A methionine on one helix of the target, a putative bacterial acyl-CoA thioester hydrolase, was the most distinctive residue of the binding site, offering a long, flexible, nonpolar side chain beside a stretch of valine-rich strands. A helical minibinder of 76 residues was varied against this surface, one substitution at a time. All structures and binding outcomes described here were computed predictions, and none was measured.

The target sequence was: MKLSSPSNQAPDRVTRAVHLVLPGDSNHYGNLFGGTAMAWMDEAAFVAATRHARSKVVTVHADALDFRHPVPQGSIVELAAWVSSTGRTSMRLEVEMWVEPMDKEERVLACRAGFVMVAVGPDGKPVPVPPLEEGHPRQPKRDRAPGQSGSPRGV

The starting binder sequence was: SGEEARRLLRTVFSMIIRALRSDDEEERRRIYEEVLRMINDFEREHGGSENFEVTFALYQLRLSKFFVQEALAAQQ

The predicted pose of the binder on its target:
């Protein structure tokens, strides 16, 4: 294993989580429970918000969730969560859930969700969040070229 | 119902926003106590539901409940 970077911030500022869909996660039709999927997405959003704010966070809004593709037992699930916009003390979180079969190098977007969270300080009051950096992605890029030094200009 | 679950979520989130904006510690305590009661009542009434929207609300409210419980404990 190569020496990992000392920074805990990903270059694209996307929080990623990977799960296997096990029998205990699945309904009797062999698909991931909707509630379990939601718990994973909510947790990913919470982590992404916490990393941005470095304080306690609390959810104050959640979009309706609509599954676009079933998530079969035995699938690999990858969650991607990021802060897409900020107010003074609030953050908009986007979360994507991607399903990958074990036997193919392909994946499909199964679900997308949005949340609004507020940063809260030690005294229980809202605190300011850092603004998004210029060029912060509103949606993660999927095909970043690793190892290509100096290639992209500030887009 | 799914409508009842969505209405509860909106109400809880609105009440938390109001508490976060209040400078009155006793008002915040009262709001958080009511939020906790509302969440507990909903869990008791619907904890075994297989309705997706109800289950969705129960999971969303887990973090809300944790936040409120911590806030109340800190005000001892």

In the starting model, the binder's first helix lay against the target's strands, while its third helix ran from target Met38 and Leu65 at one end of the site to target Val58 and Lys56 at the other. Each trial was compared with the current lead, the best design up to that point.

The first trial put tryptophan in place of Phe56, on the binder's third helix, and with it present the predicted hold on the target tightened. Phenylalanine had rested against target Met38 and Leu65. Tryptophan kept both, reached target Asp42 and Phe115, and formed a hydrogen bond to the backbone of target Asp63, while binder Phe52 gained contact with target Met38. The larger ring and its NH donor probably both helped, and the substitution was carried forward.

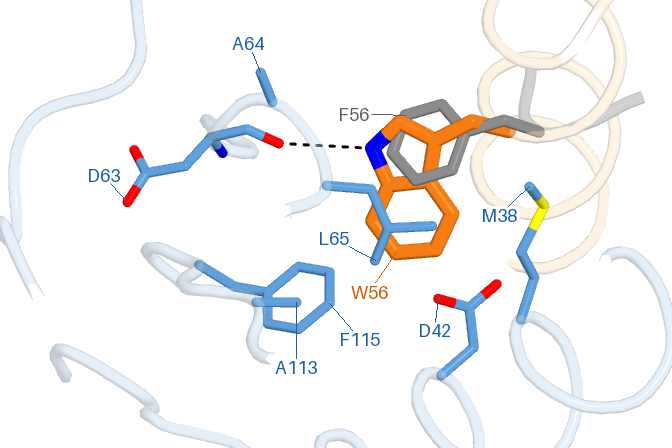
Tryptophan (orange) in place of binder Phe56 (gray), with target residues including Met38, Asp63, Leu65 and Phe115 in blue. Here and below, any dashes link polar atoms that lie close in one sampled model; the text counts only contacts that most of the models share.

For leucine in place of Gln60, one turn further along, the prediction was a large improvement. Both side chains lay against target Ala62, and the only other change was that binder Leu63 drew away from target Asp42. The gain may therefore have come from covering the alanine's methyl group with hydrocarbon, since an amide is costly to remove from water. Leu60 joined Trp56 in the current lead.

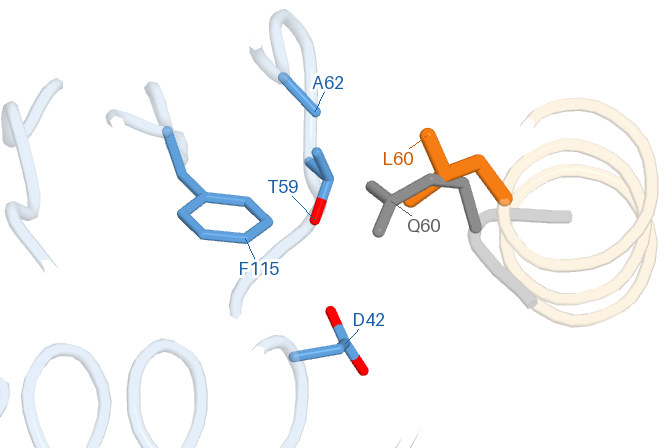
Leucine in place of binder Gln60, with target Asp42, Thr59, Ala62 and Phe115.

When aspartate was introduced in place of Arg10, on the first helix, the model showed tighter binding. Neither residue touched the target consistently, but binder Arg6, a turn away, gained a hydrogen bond to the backbone of target Ala62. Reversing a neighbouring positive charge may have helped to position that arginine. Asp10 was also retained.

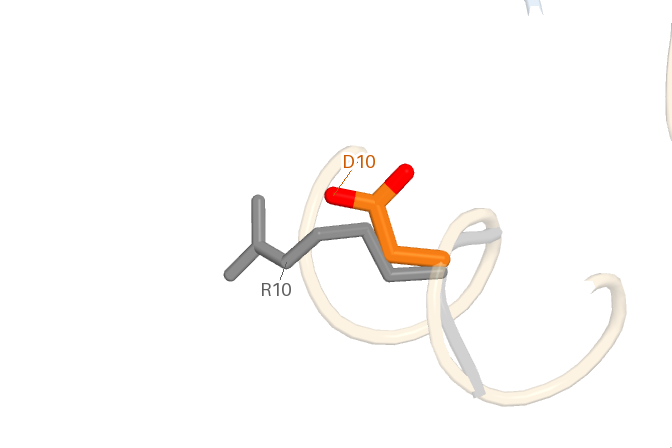
Aspartate in place of binder Arg10, with no target residue near enough to be drawn.

The variant with glutamine in place of Phe13, also on the first helix, was predicted to bind far less strongly than the current lead. The ring had spanned target Thr59, Val60 and His61, whereas glutamine lost Thr59. A flexible polar side chain was presumably a poor cover for this strand, and phenylalanine stayed.

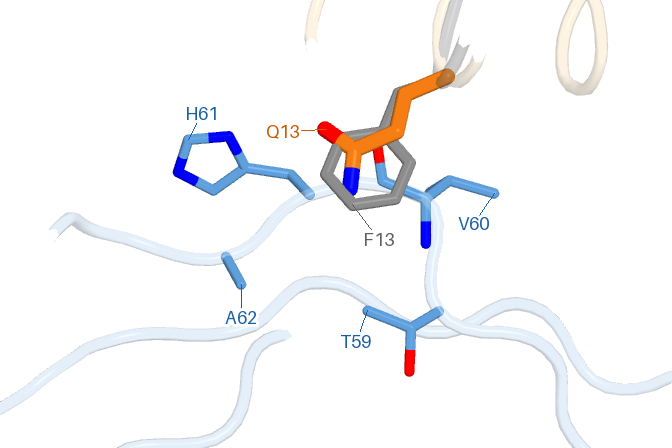
Glutamine in place of binder Phe13, with target Thr59, Val60, His61 and Ala62.

With arginine in place of the binder's Phe67, late in the third helix, the computed hold loosened greatly. Phenylalanine had sat on target Val58 and Val120, and the variant could not be placed on the target with confidence. The valines probably offered nothing to compensate a charged group, and the substitution was dropped.

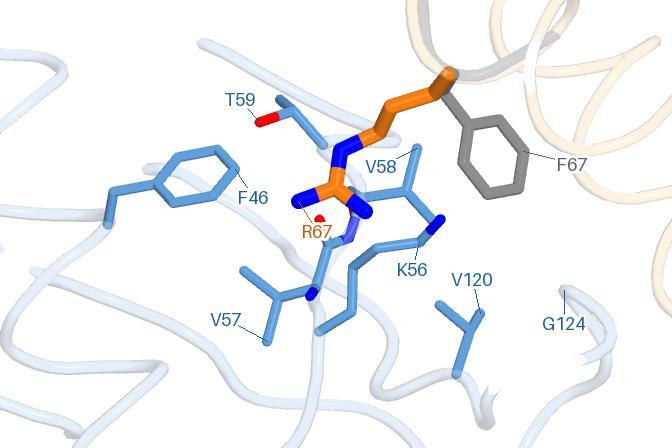
Arginine in place of binder Phe67, laid onto the earlier design's pose, with target residues including Lys56, Val58 and Val120.

Valine in place of the same Phe67 amounted to a large predicted setback. It only grazed target Val57, Val58 and Val120, and among several shifts elsewhere, binder Tyr59 lost its hydrogen bond to target Asp42. Nonpolar character alone seemed insufficient without the reach of a ring, and the current lead stood.

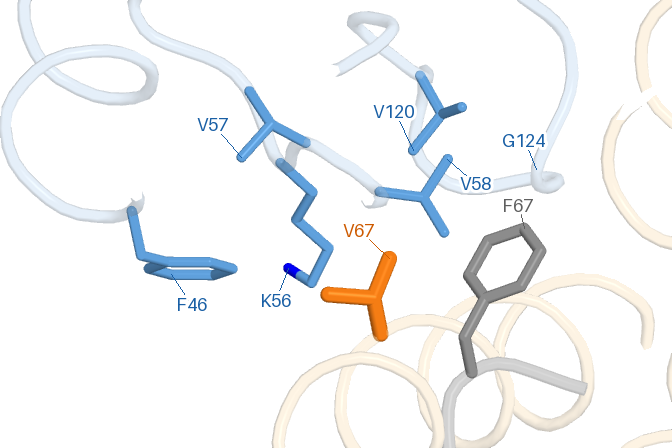
Valine in place of binder Phe67, with target residues including Val57, Val58 and Val120.

Introducing glutamine in place of Leu20, on the first helix, gave much looser modelled binding. Leucine had touched both Val118 and Pro126 of the target, but glutamine kept only the proline. This small nonpolar patch apparently suited a branched hydrocarbon better than an amide, and Leu20 was kept.

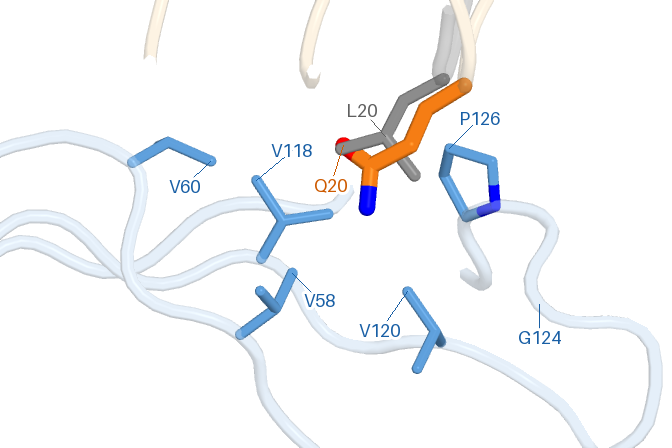
Glutamine in place of binder Leu20, with target residues including Val118 and Pro126.

A binder carrying leucine in place of Arg28, on the second helix, appeared in the prediction to bind far more weakly than the current lead. Arginine had stood near the like charge of target Lys125. Leucine removed that pairing and made no lasting contact of its own, while binder Phe13 gained target Ala62. These contacts did not explain the loss, and arginine remained.

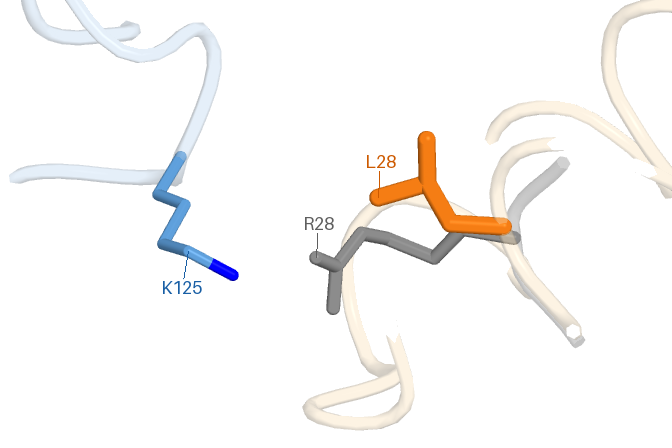
Leucine in place of binder Arg28, with target Lys125.

Once tyrosine stood in place of Phe52, early in the third helix, the predicted grip slackened. Phenylalanine had nestled among target Gly34, Met38, Leu65 and Phe67, of which tyrosine retained only Met38. The pocket probably lacked room or a polar partner for the added hydroxyl, and the variant was set aside.

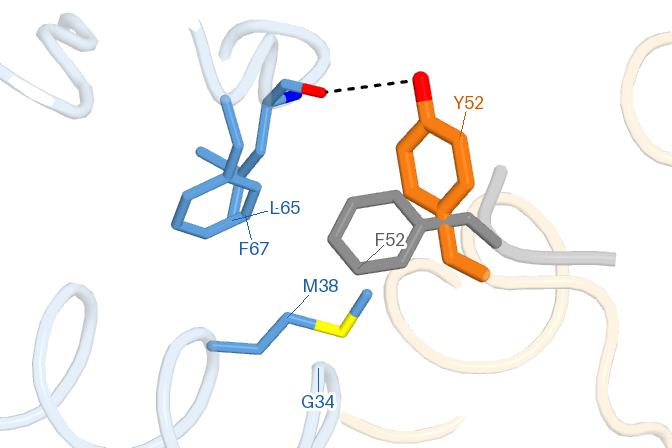
Tyrosine in place of binder Phe52, with target Gly34, Met38, Leu65 and Phe67.

The computed verdict on threonine in place of Phe13 was a large setback. Where the ring had covered target Thr59, Val60 and His61, no reliable bound arrangement now emerged. Threonine is short, polar and poorly suited to helices, any of which could have contributed. It was not adopted.

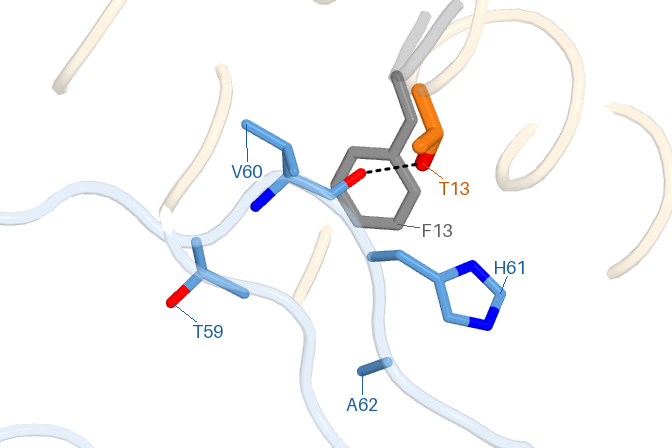
Threonine in place of binder Phe13, with target Thr59, Val60, His61 and Ala62.

When histidine was put in place of Arg6, on the first helix, much weaker binding was predicted. In the current lead, arginine donated hydrogen bonds to the backbone of target Ala62 and Asp63, whereas the variant's position on the target was uncertain. Histidine, shorter and mostly uncharged, probably could not reproduce those bonds, and Arg6 stayed.

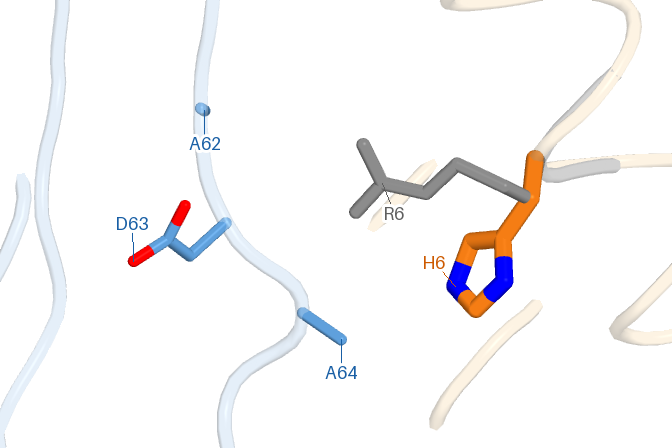
Histidine in place of binder Arg6, laid onto the earlier design's pose, with target Ala62, Asp63 and Ala64.

The variant with aspartate in place of Phe52 was expected to bind far less strongly than the current lead. Aspartate found no steady partner where the ring had met target Gly34, Met38, Leu65 and Phe67. The disturbance spread: binder Thr55 left target Met38, and binder Trp56, although it gained target Ala64, lost target Phe115 and its backbone hydrogen bond. Like the tyrosine result, this suggested a pocket intolerant of polar groups, and Phe52 was retained.

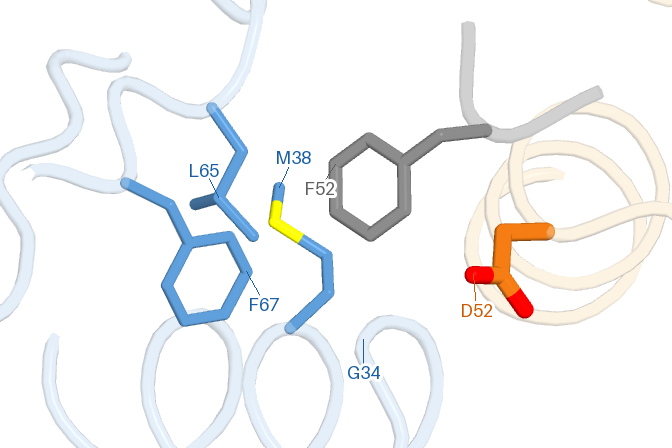
Aspartate in place of binder Phe52, with target Gly34, Met38, Leu65 and Phe67.

With tyrosine in place of Leu63, on the third helix, the modelled hold loosened. Leucine had only brushed target Asp42, while tyrosine settled on target Phe46 and some packing was gained elsewhere. However, binder Phe52 lost target Gly34, binder Tyr59 its hydrogen bond to target Asp42, and binder Glu70 its salt bridge with target Lys56. Accommodating the ring seemed to cost more than it returned, so leucine remained.

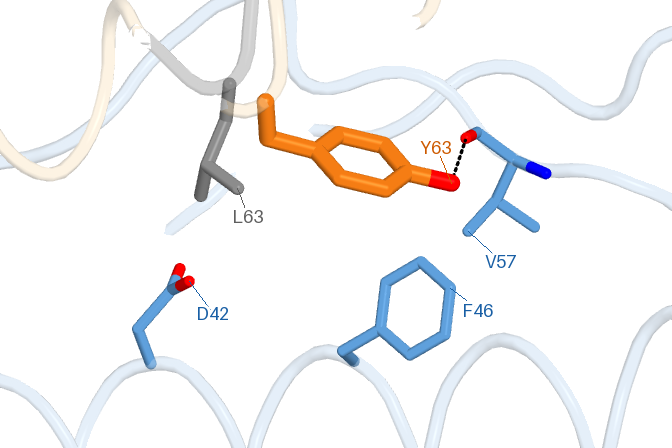
Tyrosine in place of binder Leu63, with target Asp42, Phe46 and Val57.

For leucine in place of Phe13, the prediction was a severe setback. Like glutamine, it kept target Val60 and His61 but lost Thr59. Because leucine is nonpolar, the result pointed to the ring's size and flat face as the important features. The current lead was unchanged.

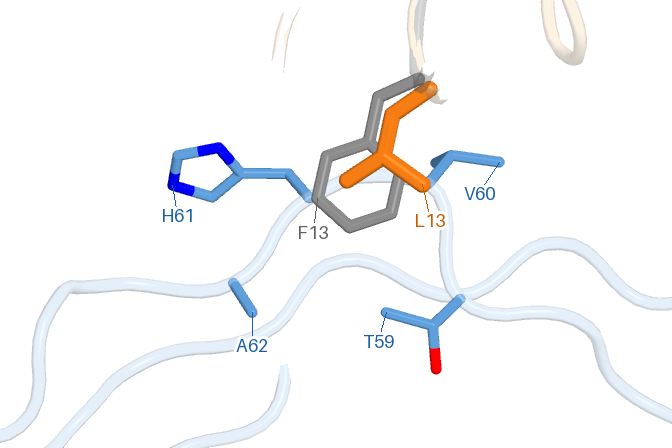
Leucine in place of binder Phe13, with target Thr59, Val60, His61 and Ala62.

Introducing tyrosine in place of Phe13 left predicted binding about steady. Its ring covered target Thr59, Val60 and His61 as phenylalanine had, supporting the inference that this strand favored an aromatic partner. The hydroxyl brought no clear gain and was not carried forward.

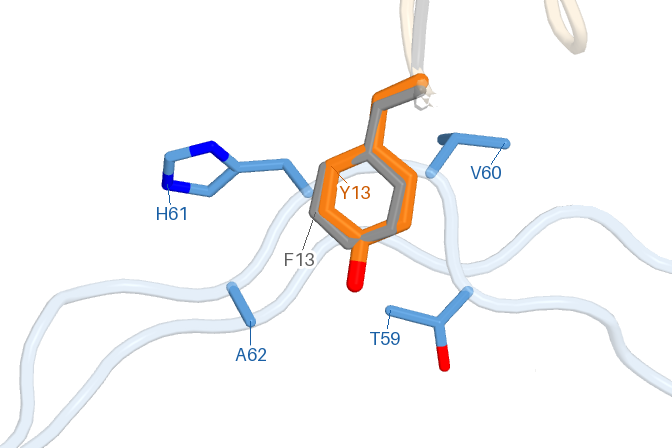
Tyrosine in place of binder Phe13, with target Thr59, Val60, His61 and Ala62.

The variant with tryptophan in place of the binder's Phe67 seemed, in the model, to bind about as strongly as the current lead. Either ring lay on target Val58 and Val120, and the larger one found no new partner. Phenylalanine apparently covered the patch well enough, and it was kept.

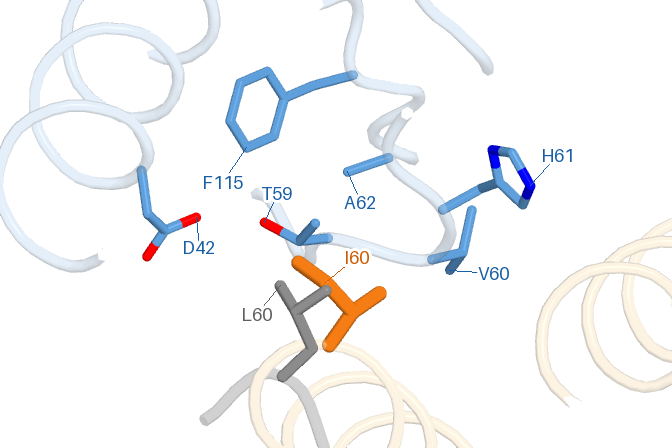
Tryptophan in place of binder Phe67, with target residues including Val58 and Val120.

With isoleucine in place of Leu60, a trial run just before that tryptophan variant and against the same current lead, the predicted hold weakened sharply. Isoleucine touched target His61 as well as Ala62, but the binder shifted. Despite new contacts, including a hydrogen bond from binder Asp10 to target His61, binder Phe13, Ile17 and Tyr59 lost target Thr59, Val60 and Ala39, respectively. Branching next to the backbone probably fitted poorly here, and leucine stayed.

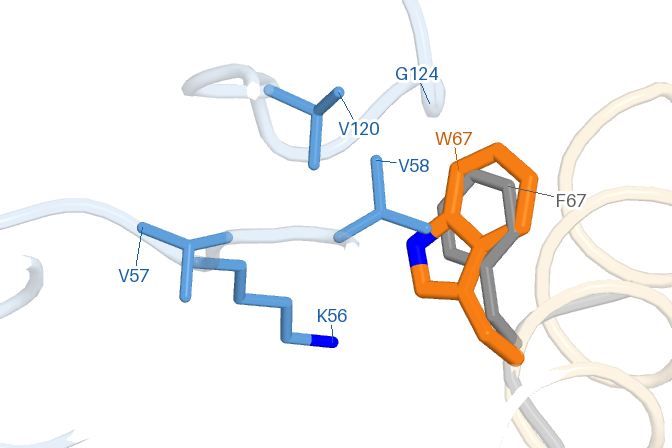
Tryptophan in place of binder Phe67, with target Lys56, Val57, Val58, Val120 and Gly124.

Leucine in place of Trp56 amounted to a large computed setback. It kept target Met38 and Leu65 and added Gly34, but gave up Phe115 and the hydrogen bond to the Asp63 backbone. Binder Tyr59 also lost its hydrogen bond to target Asp42. Leucine, like the original phenylalanine, lacked tryptophan's reach and donor, which probably explained why both fared worse.

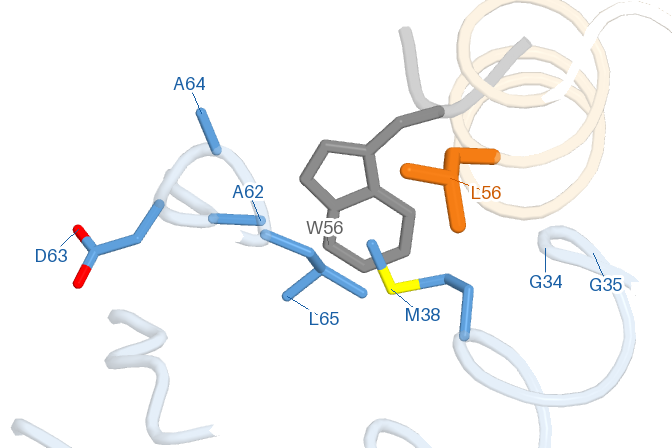
Leucine in place of binder Trp56, with target residues including Gly34, Met38, Asp63 and Leu65.

The best design overall carried Asp10, Trp56 and Leu60. Its interface was modelled with confidence, and it was predicted to bind far better than the starting design.

Its sequence was: SGEEARRLLDTVFSMIIRALRSDDEEERRRIYEEVLRMINDFEREHGGSENFEVTWALYLLRLSKFFVQEALAAQQ

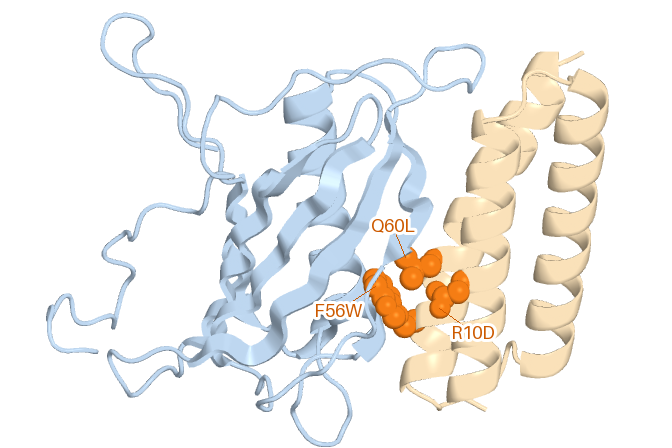
The whole final complex, with the target pale blue, the binder pale orange and the side chains that differ from the start as orange spheres.

The predictions favored a binder that covered the target's nonpolar patches with well-fitted rings: phenylalanine or tyrosine at position 13, phenylalanine at 52, tryptophan at 56, and phenylalanine or tryptophan at 67. Leucine suited binder positions 20 and 60. Around this core, they favored hydrogen bonds to the target's backbone from Arg6 and Trp56, along with aspartate at 10 and, for reasons the contacts left unclear, arginine at 28. The best design also preserved the polar links from binder Tyr59 and Glu70 to target Asp42 and Lys56. The predictions disfavored amides or charges on the nonpolar patches, smaller side chains in place of the rings, a hydroxyl at 52, tyrosine's bulk at 63, and branching next to the backbone at 60.